# Side-chain substitutions in a minibinder against a DinB superfamily protein

The target was a DinB superfamily protein from Sphingobacteriaceae.

Target sequence: MNKIIEVIKACRSKWLSMLDQLTVDQLNAIPPGFNNNLAWQLGHVIVSQQILCYRLAGQKFVINEDLIDRYKNGSRPESYINKEEISLLKDSMLSTIDQLEMDLKNGLFVNYTPYTISTYAGFTLSNLNDALVFIVSHDALHYGCSISLKKLV

Starting binder sequence: MRAFRRLVPRKVEIYKRLLDEVLERHPDPLSSDEREEVMEELLLKLARALLDLGDDFDAEEVVDAMAYAGSELPQVYIPYLRRRRRRR

The predicted pose of the binder on its target:
């Protein structure tokens, strides 16, 4: 568990460093061939972690619930994201993982609703540890997408 | 592979073998939607395998391996499998 959290934090720190020099306009840009942008990629991994770790454990989100519908699977950017929301997303990349670590140590995660994530292999997340391993892979997918998006803005 | 600058030769060999095993067992995707699901599953299998190596791969080494996979596999995975099948 501690190493998995360490990997998530390290990936998200590397990701944030990659975006450090980009402007608000660059983070909002949707290049040809894409349905989303760099800001959406951040929001998406933030809300996905909240759903998989908190909602499936029967717990309240630690982020503003308005973000869920804006960044959940199947969503796309519908408006320009100002500097204040971008700062919130960047801060939330790590603050949500720090809060998860605290909540785990405080025994918040007792139950878990099993969740099947793929029709090909039928992978089922049965507990928080499974969710965290999935988050490692999901963050890597979206980090890879962000590397591609960055080249085009 | 520039993403492996922190891996000694033995760890690079271990990673390449894990990646080959994951790629070999995955079916060819048929559509763009199937490509996304296959890629998510492939990355999940790779993440489990790397984390199961325990202290042999530290957190930054796992990140580097996963970052490479997340950025490169969508571009190389499908062409690689198609070329390998034609050579059979």
């Amino acid at each position: 568990m501690n190493k998995i959290i360490e990997v998530i934090k390290a990936c998200r720190s590397k990701w944030l460093s990659m975006l450090d020099q980009l402007t608000v306009d660059q983070l909002n840009a949707i290049p040809p061939g894409f349905n989303n942008n760099l800001a959406w990629q951040l929001g998406h991994v933030i809300v996905s972690q909240q759903i998989l770790c908190y909602r499936l454990a029967g717990q309240k989100f630690v982020i503003n619930e308005d973000l869920i519908d804006r960044y959940k699977n199947g969503s796309r950017p519908e408006s320009y994201i100002n500097k204040e929301e971008i700062s919130l997303l960047k801060d939330s990349m790590l603050s949500t993982i720090d809060q998860l670590e605290m909540d785990l140590k405080n025994g918040l995660f007792v139950n878990y609703t099993p969740y099947t994530i793929s029709t090909y292999a039928g992978f089922t997340l049965s507990n928080l540890n499974d969710a965290l391993v999935f988050i490692v892979s999901h963050d890597a997918l979206h980090y890879g997408c962000s590397i591609s998006l960055k080249k085009l803005v | 592979m520039r993403a492996f600058r922190r891996l000694v030769p033995r760890k690079v060999e271990i990673y390449k073998r894990l990646l080959d095993e994951v790629l070999e067992r995955h079916p060819d995707p048929l559509s763009s939607d199937e490509r996304e699901e296959v890629m998510e599953e492939l990355l999940l299998k790779l993440a489990r395998a790397l984390l199961d190596l325990g202290d042999d791969f530290d957190a930054e080494e796992v990140v580097d391996a996963m970052a490479y996979a997340g950025s490169e596999l969508p571009q190389v995975y499908i062409p690689y499998l198609r070329r390998r099948r034609r050579r059979r």

All structures and effects on binding described here were computed from predicted models of the interface, and none was measured.

## The second helix and the following loop

The first step, Glu41→Val/Phe57→Asp, came out far behind the starting design in the prediction. Glu41, in the binder's second helix, had rested against the target's Tyr120, Ala121 and Phe123, while the backbone of loop residue Phe57 had hydrogen-bonded to the target's Lys3. The variant could not be placed reliably, so its contacts were unknown. Valine has less reach than glutamate and favors helices less, which may have contributed.

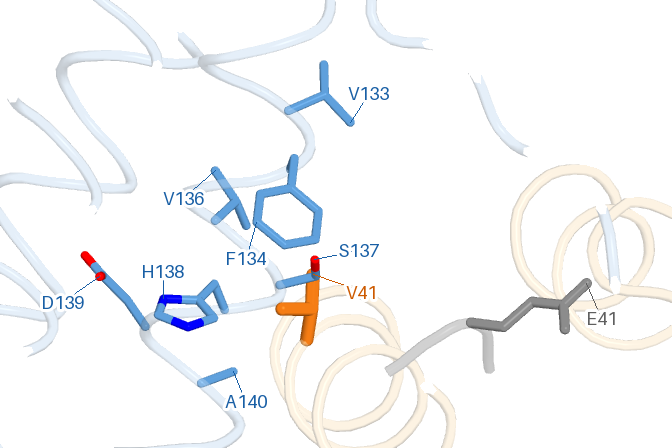
Glu41→Val is overlaid on the earlier pose near target residues Val133, Phe134 and Ser137, with the old side chain gray, the new one orange and the target's residues blue. Dashes in these pictures mark polar contacts in a single prediction; the text follows the consensus of the predictions, so the two can differ.

Glu37→Asp/Leu51→Tyr also ranked far worse and gave no dependable binding mode. In the parent sequence, still the starting design, Glu37 lay against the target's Tyr120, and Leu51 against its Ile4 and Val133. That aliphatic patch plausibly suited leucine better than a large ring with a hydroxyl group, although the shorter acid at position 37 could also have been responsible.

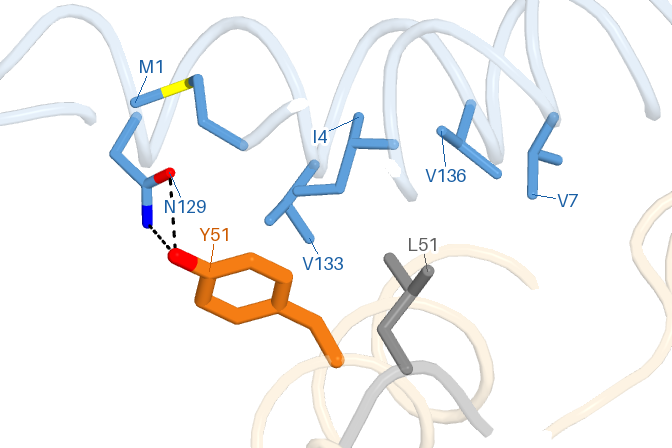
Leu51→Tyr is shown with target residues Ile4, Val7, Val133 and Val136.

Predicted affinity decreased sharply with Leu44→Phe/Ala47→Val. On the second helix, Leu44 had contacted the target's Phe123, Val133 and Phe134, and Ala47 its Val136. Both substitutions kept the surface nonpolar but added bulk. No trustworthy complex emerged, perhaps because an already close fit had become crowded.

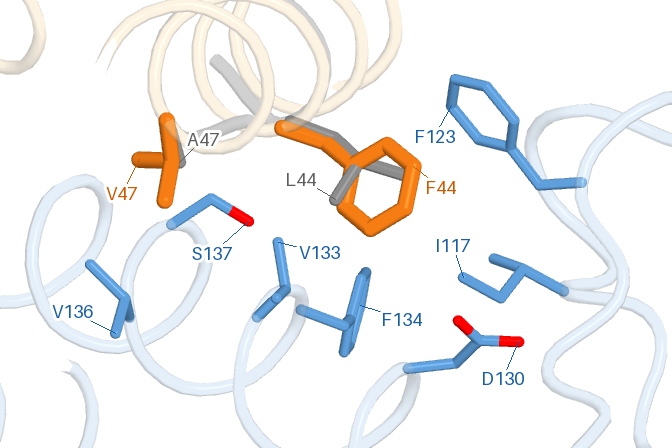
Leu44→Phe/Ala47→Val is shown with target residues Phe123, Val133, Phe134 and Val136.

The loop substitutions Asp55→Trp/Asp58→Gln ranked far below the parent sequence. Both aspartates had only grazed the target's Lys3, and the variant's placement was uncertain, so contacts did not explain the result. Removing negative charge near a lysine, or side chains that often stabilize turns, may have been costly.

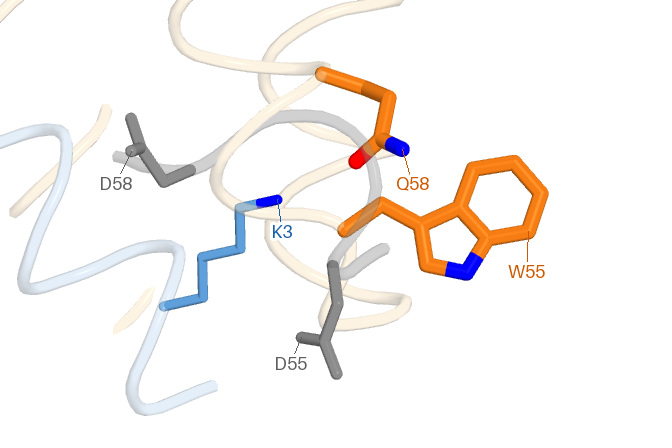
Asp55→Trp/Asp58→Gln is overlaid on the earlier pose beside the target's Lys3.

## Contacts of the second and third helices

With Val62→Asp/Asp64→Glu, both in the third helix, the design fell far behind in the prediction. Val62 had packed against the target's Val7, and Asp64 had formed a salt bridge with its Lys14. Glutamate could in principle preserve that bridge, making a charge beside Val7 the likelier problem, but there was no reliable pose in which to check this.

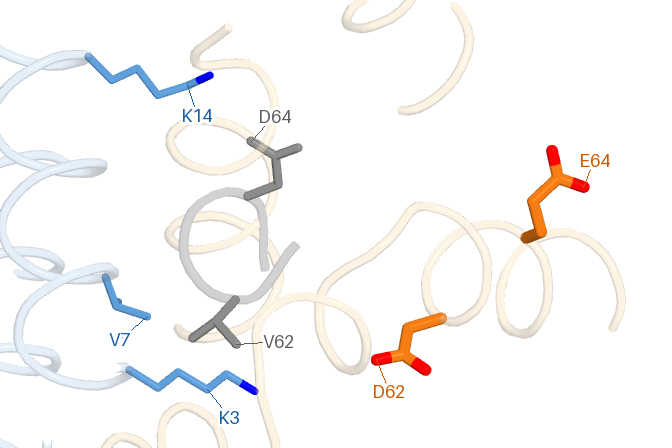
Val62→Asp/Asp64→Glu is overlaid on the earlier pose with target residues Lys3, Val7 and Lys14.

Val38→Met/Ser71→Val likewise brought a large decrease in predicted affinity. Val38 had leaned on the target's Tyr120, while Ser71 had just reached its Gly144 and Ile147. Both replacements were larger and nonpolar, yet the complex was modelled without confidence, and the cause remained unclear.

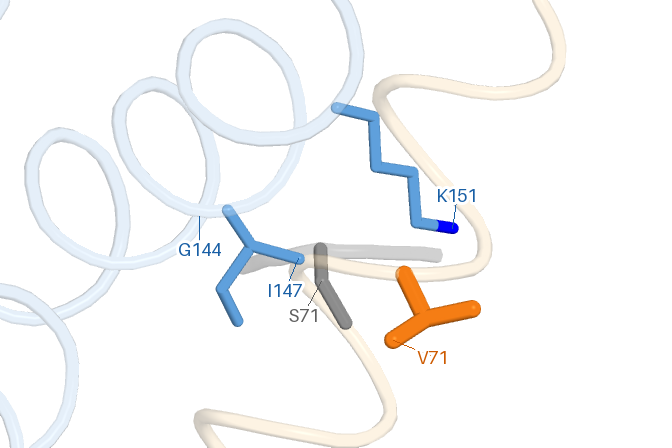
Ser71→Val is shown with target residues Gly144, Ile147 and Lys151.

The next step, Leu51→Ala/Gln75→Ala, ranked much worse and left the binding mode unresolved. Alanine would have lacked the reach of Leu51 toward the target's Ile4 and Val133, whereas Gln75 had made only marginal contact with its Ser148. Together with the tyrosine variant, this suggested that position 51 needed a medium-sized hydrophobic side chain.

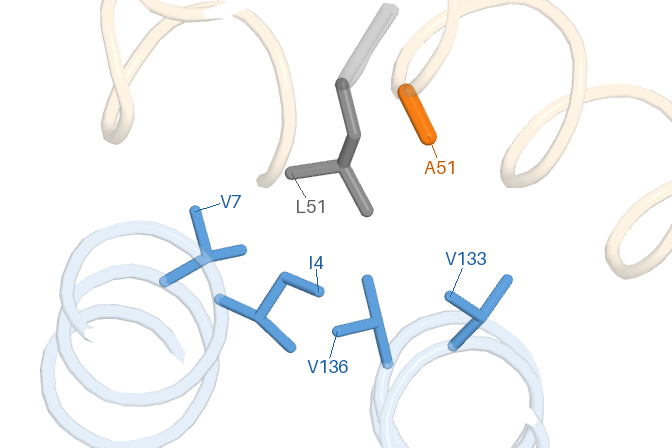
Leu51→Ala is shown with target residues Ile4, Val7, Val133 and Val136.

Glu37→Ser/Val62→Trp came out far behind in the prediction. Ser37 gave up the packing against the target's Tyr120 and only brushed its Thr119, while Trp62 still met its Val7. Binder Ser71 settled against the target's Gly144, but Val38, Ala47 and Gly54 of the binder lost their respective contacts with Tyr120, Val136 and Lys3. The bulky indole may have wedged the surfaces apart, or the shorter residue 37 may have loosened the other end.

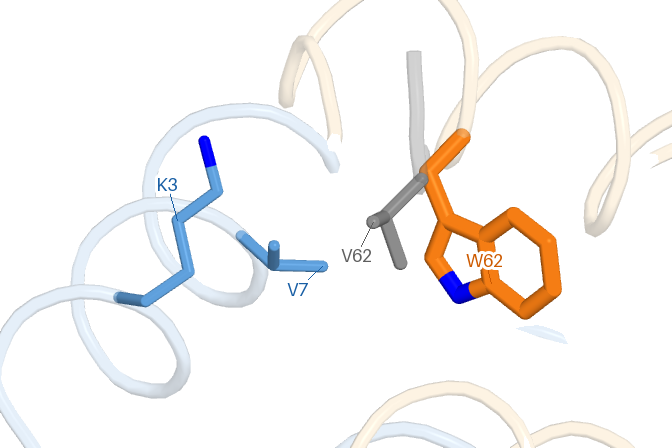
Val62→Trp is shown with target residues Lys3 and Val7.

Glu40→Arg/Gly70→Ala ranked better and became the parent sequence. Glu40 had lain against the target's Leu141, a poor partner for a carboxylate. Arg40 instead packed against the target's Tyr120, whose ring could suit a long, cationic side chain. Ala70 kept glycine's light contact with the target's Ala140 and Gly144, extended it to Leu141 and probably steadied the third helix. Either substitution could have supplied the gain, which came despite binder Val38 leaving Tyr120 and binder Leu44 leaving the target's Phe134.

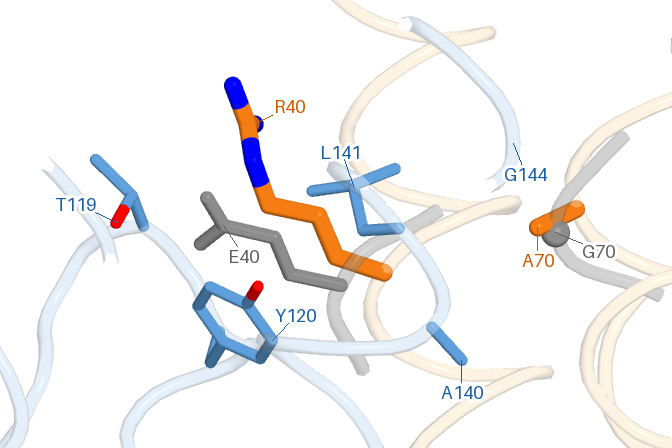
Glu40→Arg/Gly70→Ala is shown with target residues Thr119, Tyr120, Ala140, Leu141 and Gly144.

## The loop and helical faces around target Lys3 and Val7

Predicted affinity increased with Phe57→Val/Tyr77→Lys, and both substitutions were carried forward. Val57 retained the backbone hydrogen bond to the target's Lys3, so that bond did not require an aromatic residue. Position 77 had no persistent target contact before or after. Binder Leu44 regained the target's Phe134, but the contacts offered little other explanation, and the benefit may have arisen within the binder's own fold.

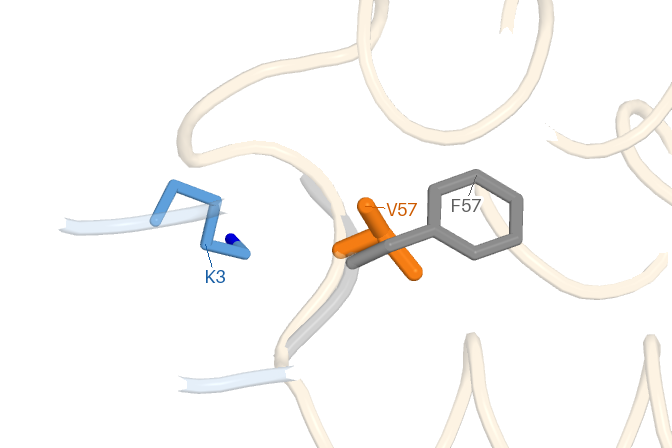
Phe57→Val is shown beside the target's Lys3.

Leu43→Thr/Ala59→Ile ranked far worse than this new parent sequence. Leu43 had contacted the target's Leu141, and Thr43 additionally met its Phe134, Ser137 and His138. Ile59 kept alanine's contact with the target's Val7 but exchanged Glu6 for Lys3. The binder shifted, gaining contacts around the target's Leu141 and Ser148, while its Val62, Val63 and Met66 lost their respective packing against Val7, Ala10 and Ser137. The new contacts apparently did not compensate for unseating the start of the third helix.

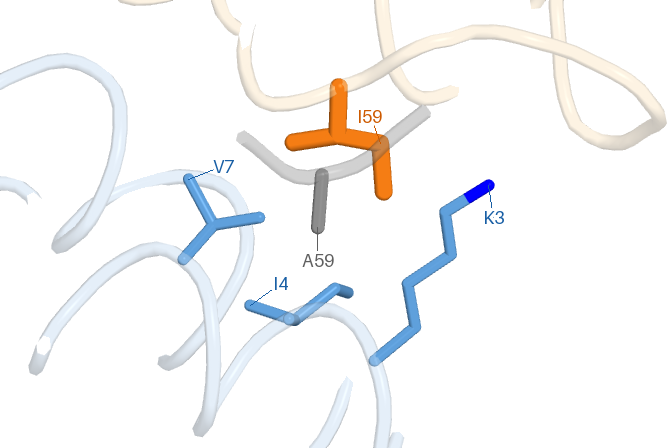
Ala59→Ile is shown with target residues Lys3, Ile4 and Val7, with the old binder overlaid on the new pose.

A large decrease in predicted affinity followed Gly54→Trp/Val63→Tyr. Gly54 had scarcely reached the target's Lys3 in the parent sequence, whereas Trp54 covered both Lys3 and Val7. Tyr63 kept valine's contacts with the target's Ala10 and Cys11, reached Lys14 and Tyr143, and hydrogen-bonded to the latter. Binder Ala70 packed against the target's Ala140, but a salt bridge from binder Glu60 to Lys14 disappeared. Despite their wider contacts, the rings may have crowded the interface, or the loop may have needed glycine's flexibility.

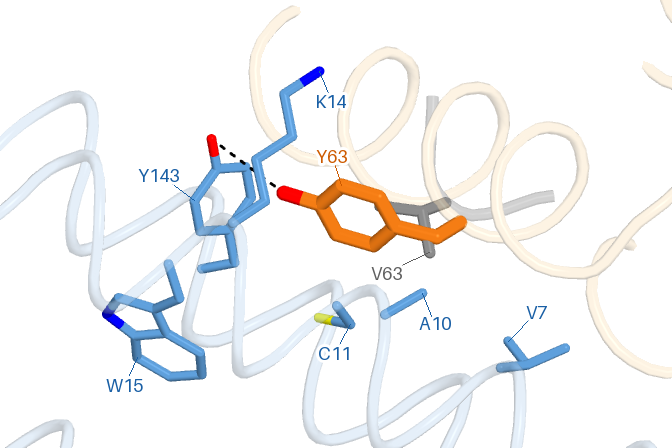
Val63→Tyr is shown with target residues Ala10, Cys11, Lys14 and Tyr143.

Arg48→His/Leu51→His placed the design far behind in the prediction. His48 preserved arginine's packing against the target's Phe123 and Val133, but His51 lost Val133 and hardly touched Ile4. The binder moved, its Leu44 and Ala47 left the target's Ser137, and the Glu60 salt bridge was lost. A polar ring seemed a poor replacement for Leu51, consistent with the earlier variants at that position.

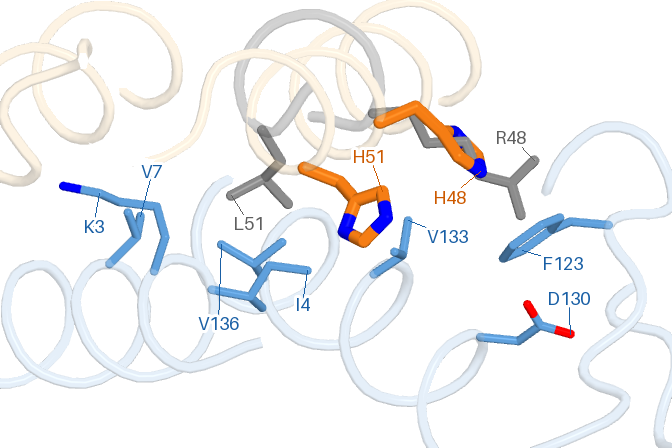
Arg48→His/Leu51→His is shown with target residues Ile4, Phe123 and Val133.

Val57→Glu/Val63→Ile ranked worse, though less severely. Glu57 no longer formed the backbone hydrogen bond to the target's Lys3, despite their opposite charges. Ile63 retained the target's Ala10 and Cys11 and also reached its Val7, while binder Leu44 lost the target's Phe134. Since the Asp57 variant had also ranked poorly, an acid here may have disturbed the loop, although extra bulk at position 63 could not be excluded.

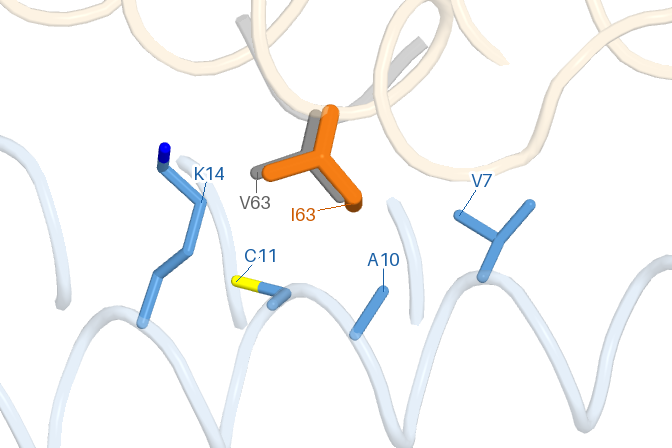
Val63→Ile is shown with target residues Val7, Ala10, Cys11 and Lys14.

## The surface around target Leu141 and its neighboring helices

Ala65→Val/Pro74→Met came out ahead in the prediction and was adopted as the parent sequence. Position 65 had no stable target contact with either side chain. Pro74 had also lacked one, but Met74 packed against the target's Leu141, Gly144 and Cys145. A flexible, nonpolar side chain suited the room left by glycine, and removing proline probably regularized the third helix. Met74 was therefore the likelier contributor, though it was not tested alone.

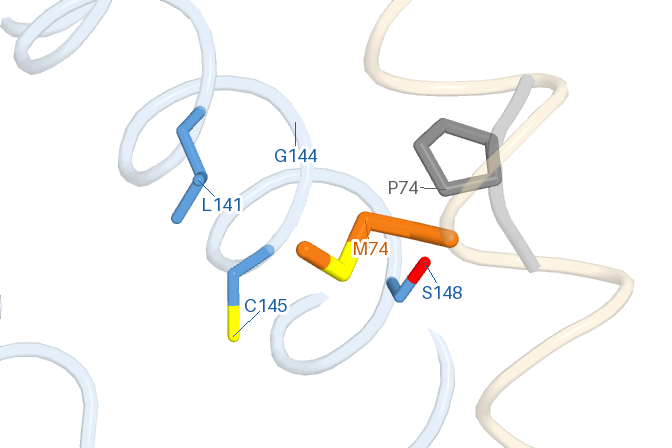
Pro74→Met is shown with target residues Leu141, Gly144, Cys145 and Ser148, with the old binder overlaid on the new pose.

Glu36→Asp/Arg48→Gln left predicted affinity essentially unchanged and was not retained. Position 36 remained without steady target contact, and Gln48 lay against the target's Val133 as arginine had. This suggested that the aliphatic stem mattered more there than the charge. The salt bridge from binder Glu60 to the target's Lys14 vanished without evident cost.

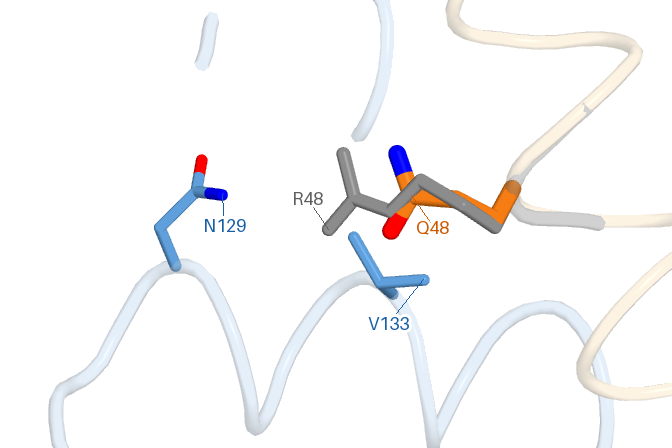
Arg48→Gln is shown with target residues Asn129 and Val133.

Met39→Asn/Ala59→Val ranked about level, so the parent sequence stood. Asn39 lost methionine's contact with the target's Leu141, while Val59 kept its Glu6 and Val7 and added Lys3. Binder Ala70 gained packing against the target's Ala140, and the Glu60 bridge was again absent. Either the effects were small or they cancelled. Valine thus appeared tolerable at position 59, leaving open whether the larger isoleucine or its partner Thr43 had caused the earlier drop.

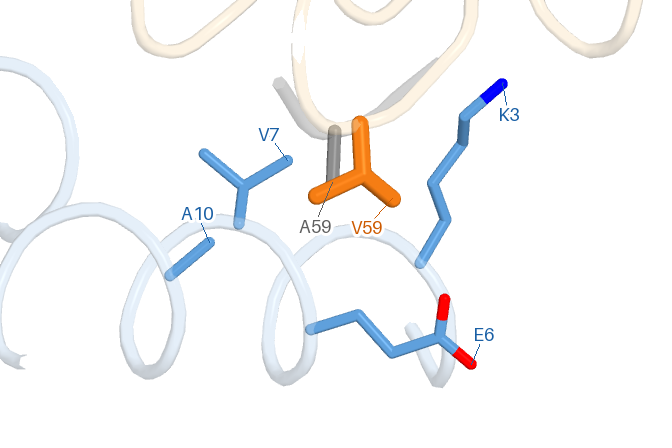
Ala59→Val is shown with target residues Lys3, Glu6, Val7 and Ala10.

The prediction changed little with Leu43→Ile/Val63→Ala, which was not carried forward. Ile43 kept the target's Leu141 and added its Ser137, while Ala63 retained the target's Ala10 and Cys11 but lost Val7. Binder Met66 moved from the target's Ser137 to Val136, and binder Ala67 and Ala70 gained Lys14 and Ala140, respectively. Binder Met74 lost Leu141, and the Glu60 bridge was missing. The third helix seemed to accommodate a smaller residue 63 by redistributing its contacts.

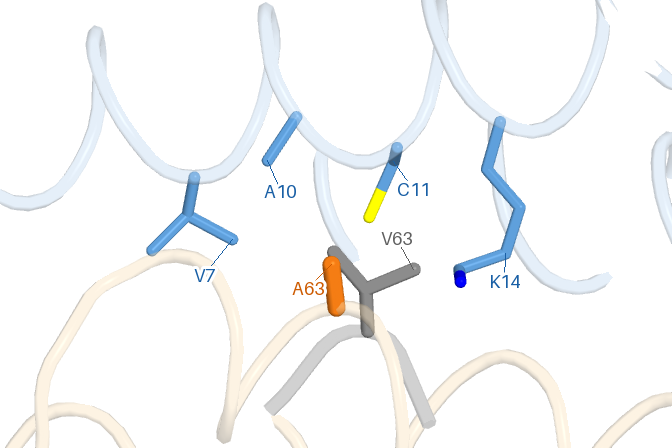
Val63→Ala is shown with target residues Val7, Ala10, Cys11 and Lys14.

## What the target favored

The best design carried Glu40→Arg/Phe57→Val/Ala65→Val/Gly70→Ala/Pro74→Met/Tyr77→Lys. It ranked far better than the starting design, and its interface was predicted with confidence.

Final binder sequence: MRAFRRLVPRKVEIYKRLLDEVLERHPDPLSSDEREEVMRELLLKLARALLDLGDDVDAEEVVDVMAYAASELMQVKIPYLRRRRRRR

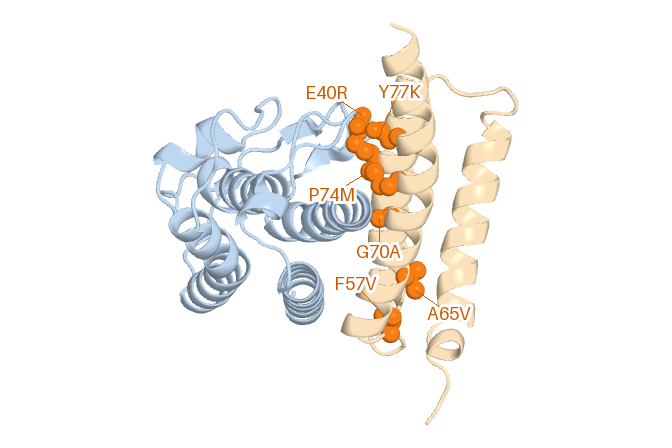
The final complex is shown with the target pale blue, the binder pale orange and the side chains that differ from the start as orange spheres.

Because substitutions came in pairs, preferences at individual positions remained inferences. On the binder's second helix, the predictions favored a closely fitted aliphatic face: Leu51 against the target's Ile4 and Val133, Leu44 against its Tyr120, Phe123 and Ser137, a small Ala47 against its Val136 and Ser137, and leucine or isoleucine at position 43 against its Leu141. Binder Arg40 covered the target's Thr119 and Tyr120 and hydrogen-bonded to the Thr119 backbone, while position 48 accepted arginine or glutamine.

In the binder's loop, the predictions favored keeping Gly54 and an uncharged Val57, whose backbones bonded to the target's Lys3, along with Asp55 and Asp58. On the third helix they favored compact nonpolar residues at positions 59, 62 and 63 against the target's Val7, Ala10 and Cys11, with helix-forming Ala70 and a long, nonpolar Met74 near its Gly144. Binder Met66 and Ala67 completed this face against the target's Ala140 and Tyr143. Binder Asp64 paired with the target's Lys14, whereas the bridge from Glu60 appeared dispensable.

The predictions disfavored variants that replaced Leu51, enlarged positions 44 and 47 together, shortened Glu37, put acids at 57 or 62, or introduced large rings at 54, 62 or 63. Extra contacts were not sufficient in themselves, and the favored designs extended the interface at its edges while preserving its nonpolar center.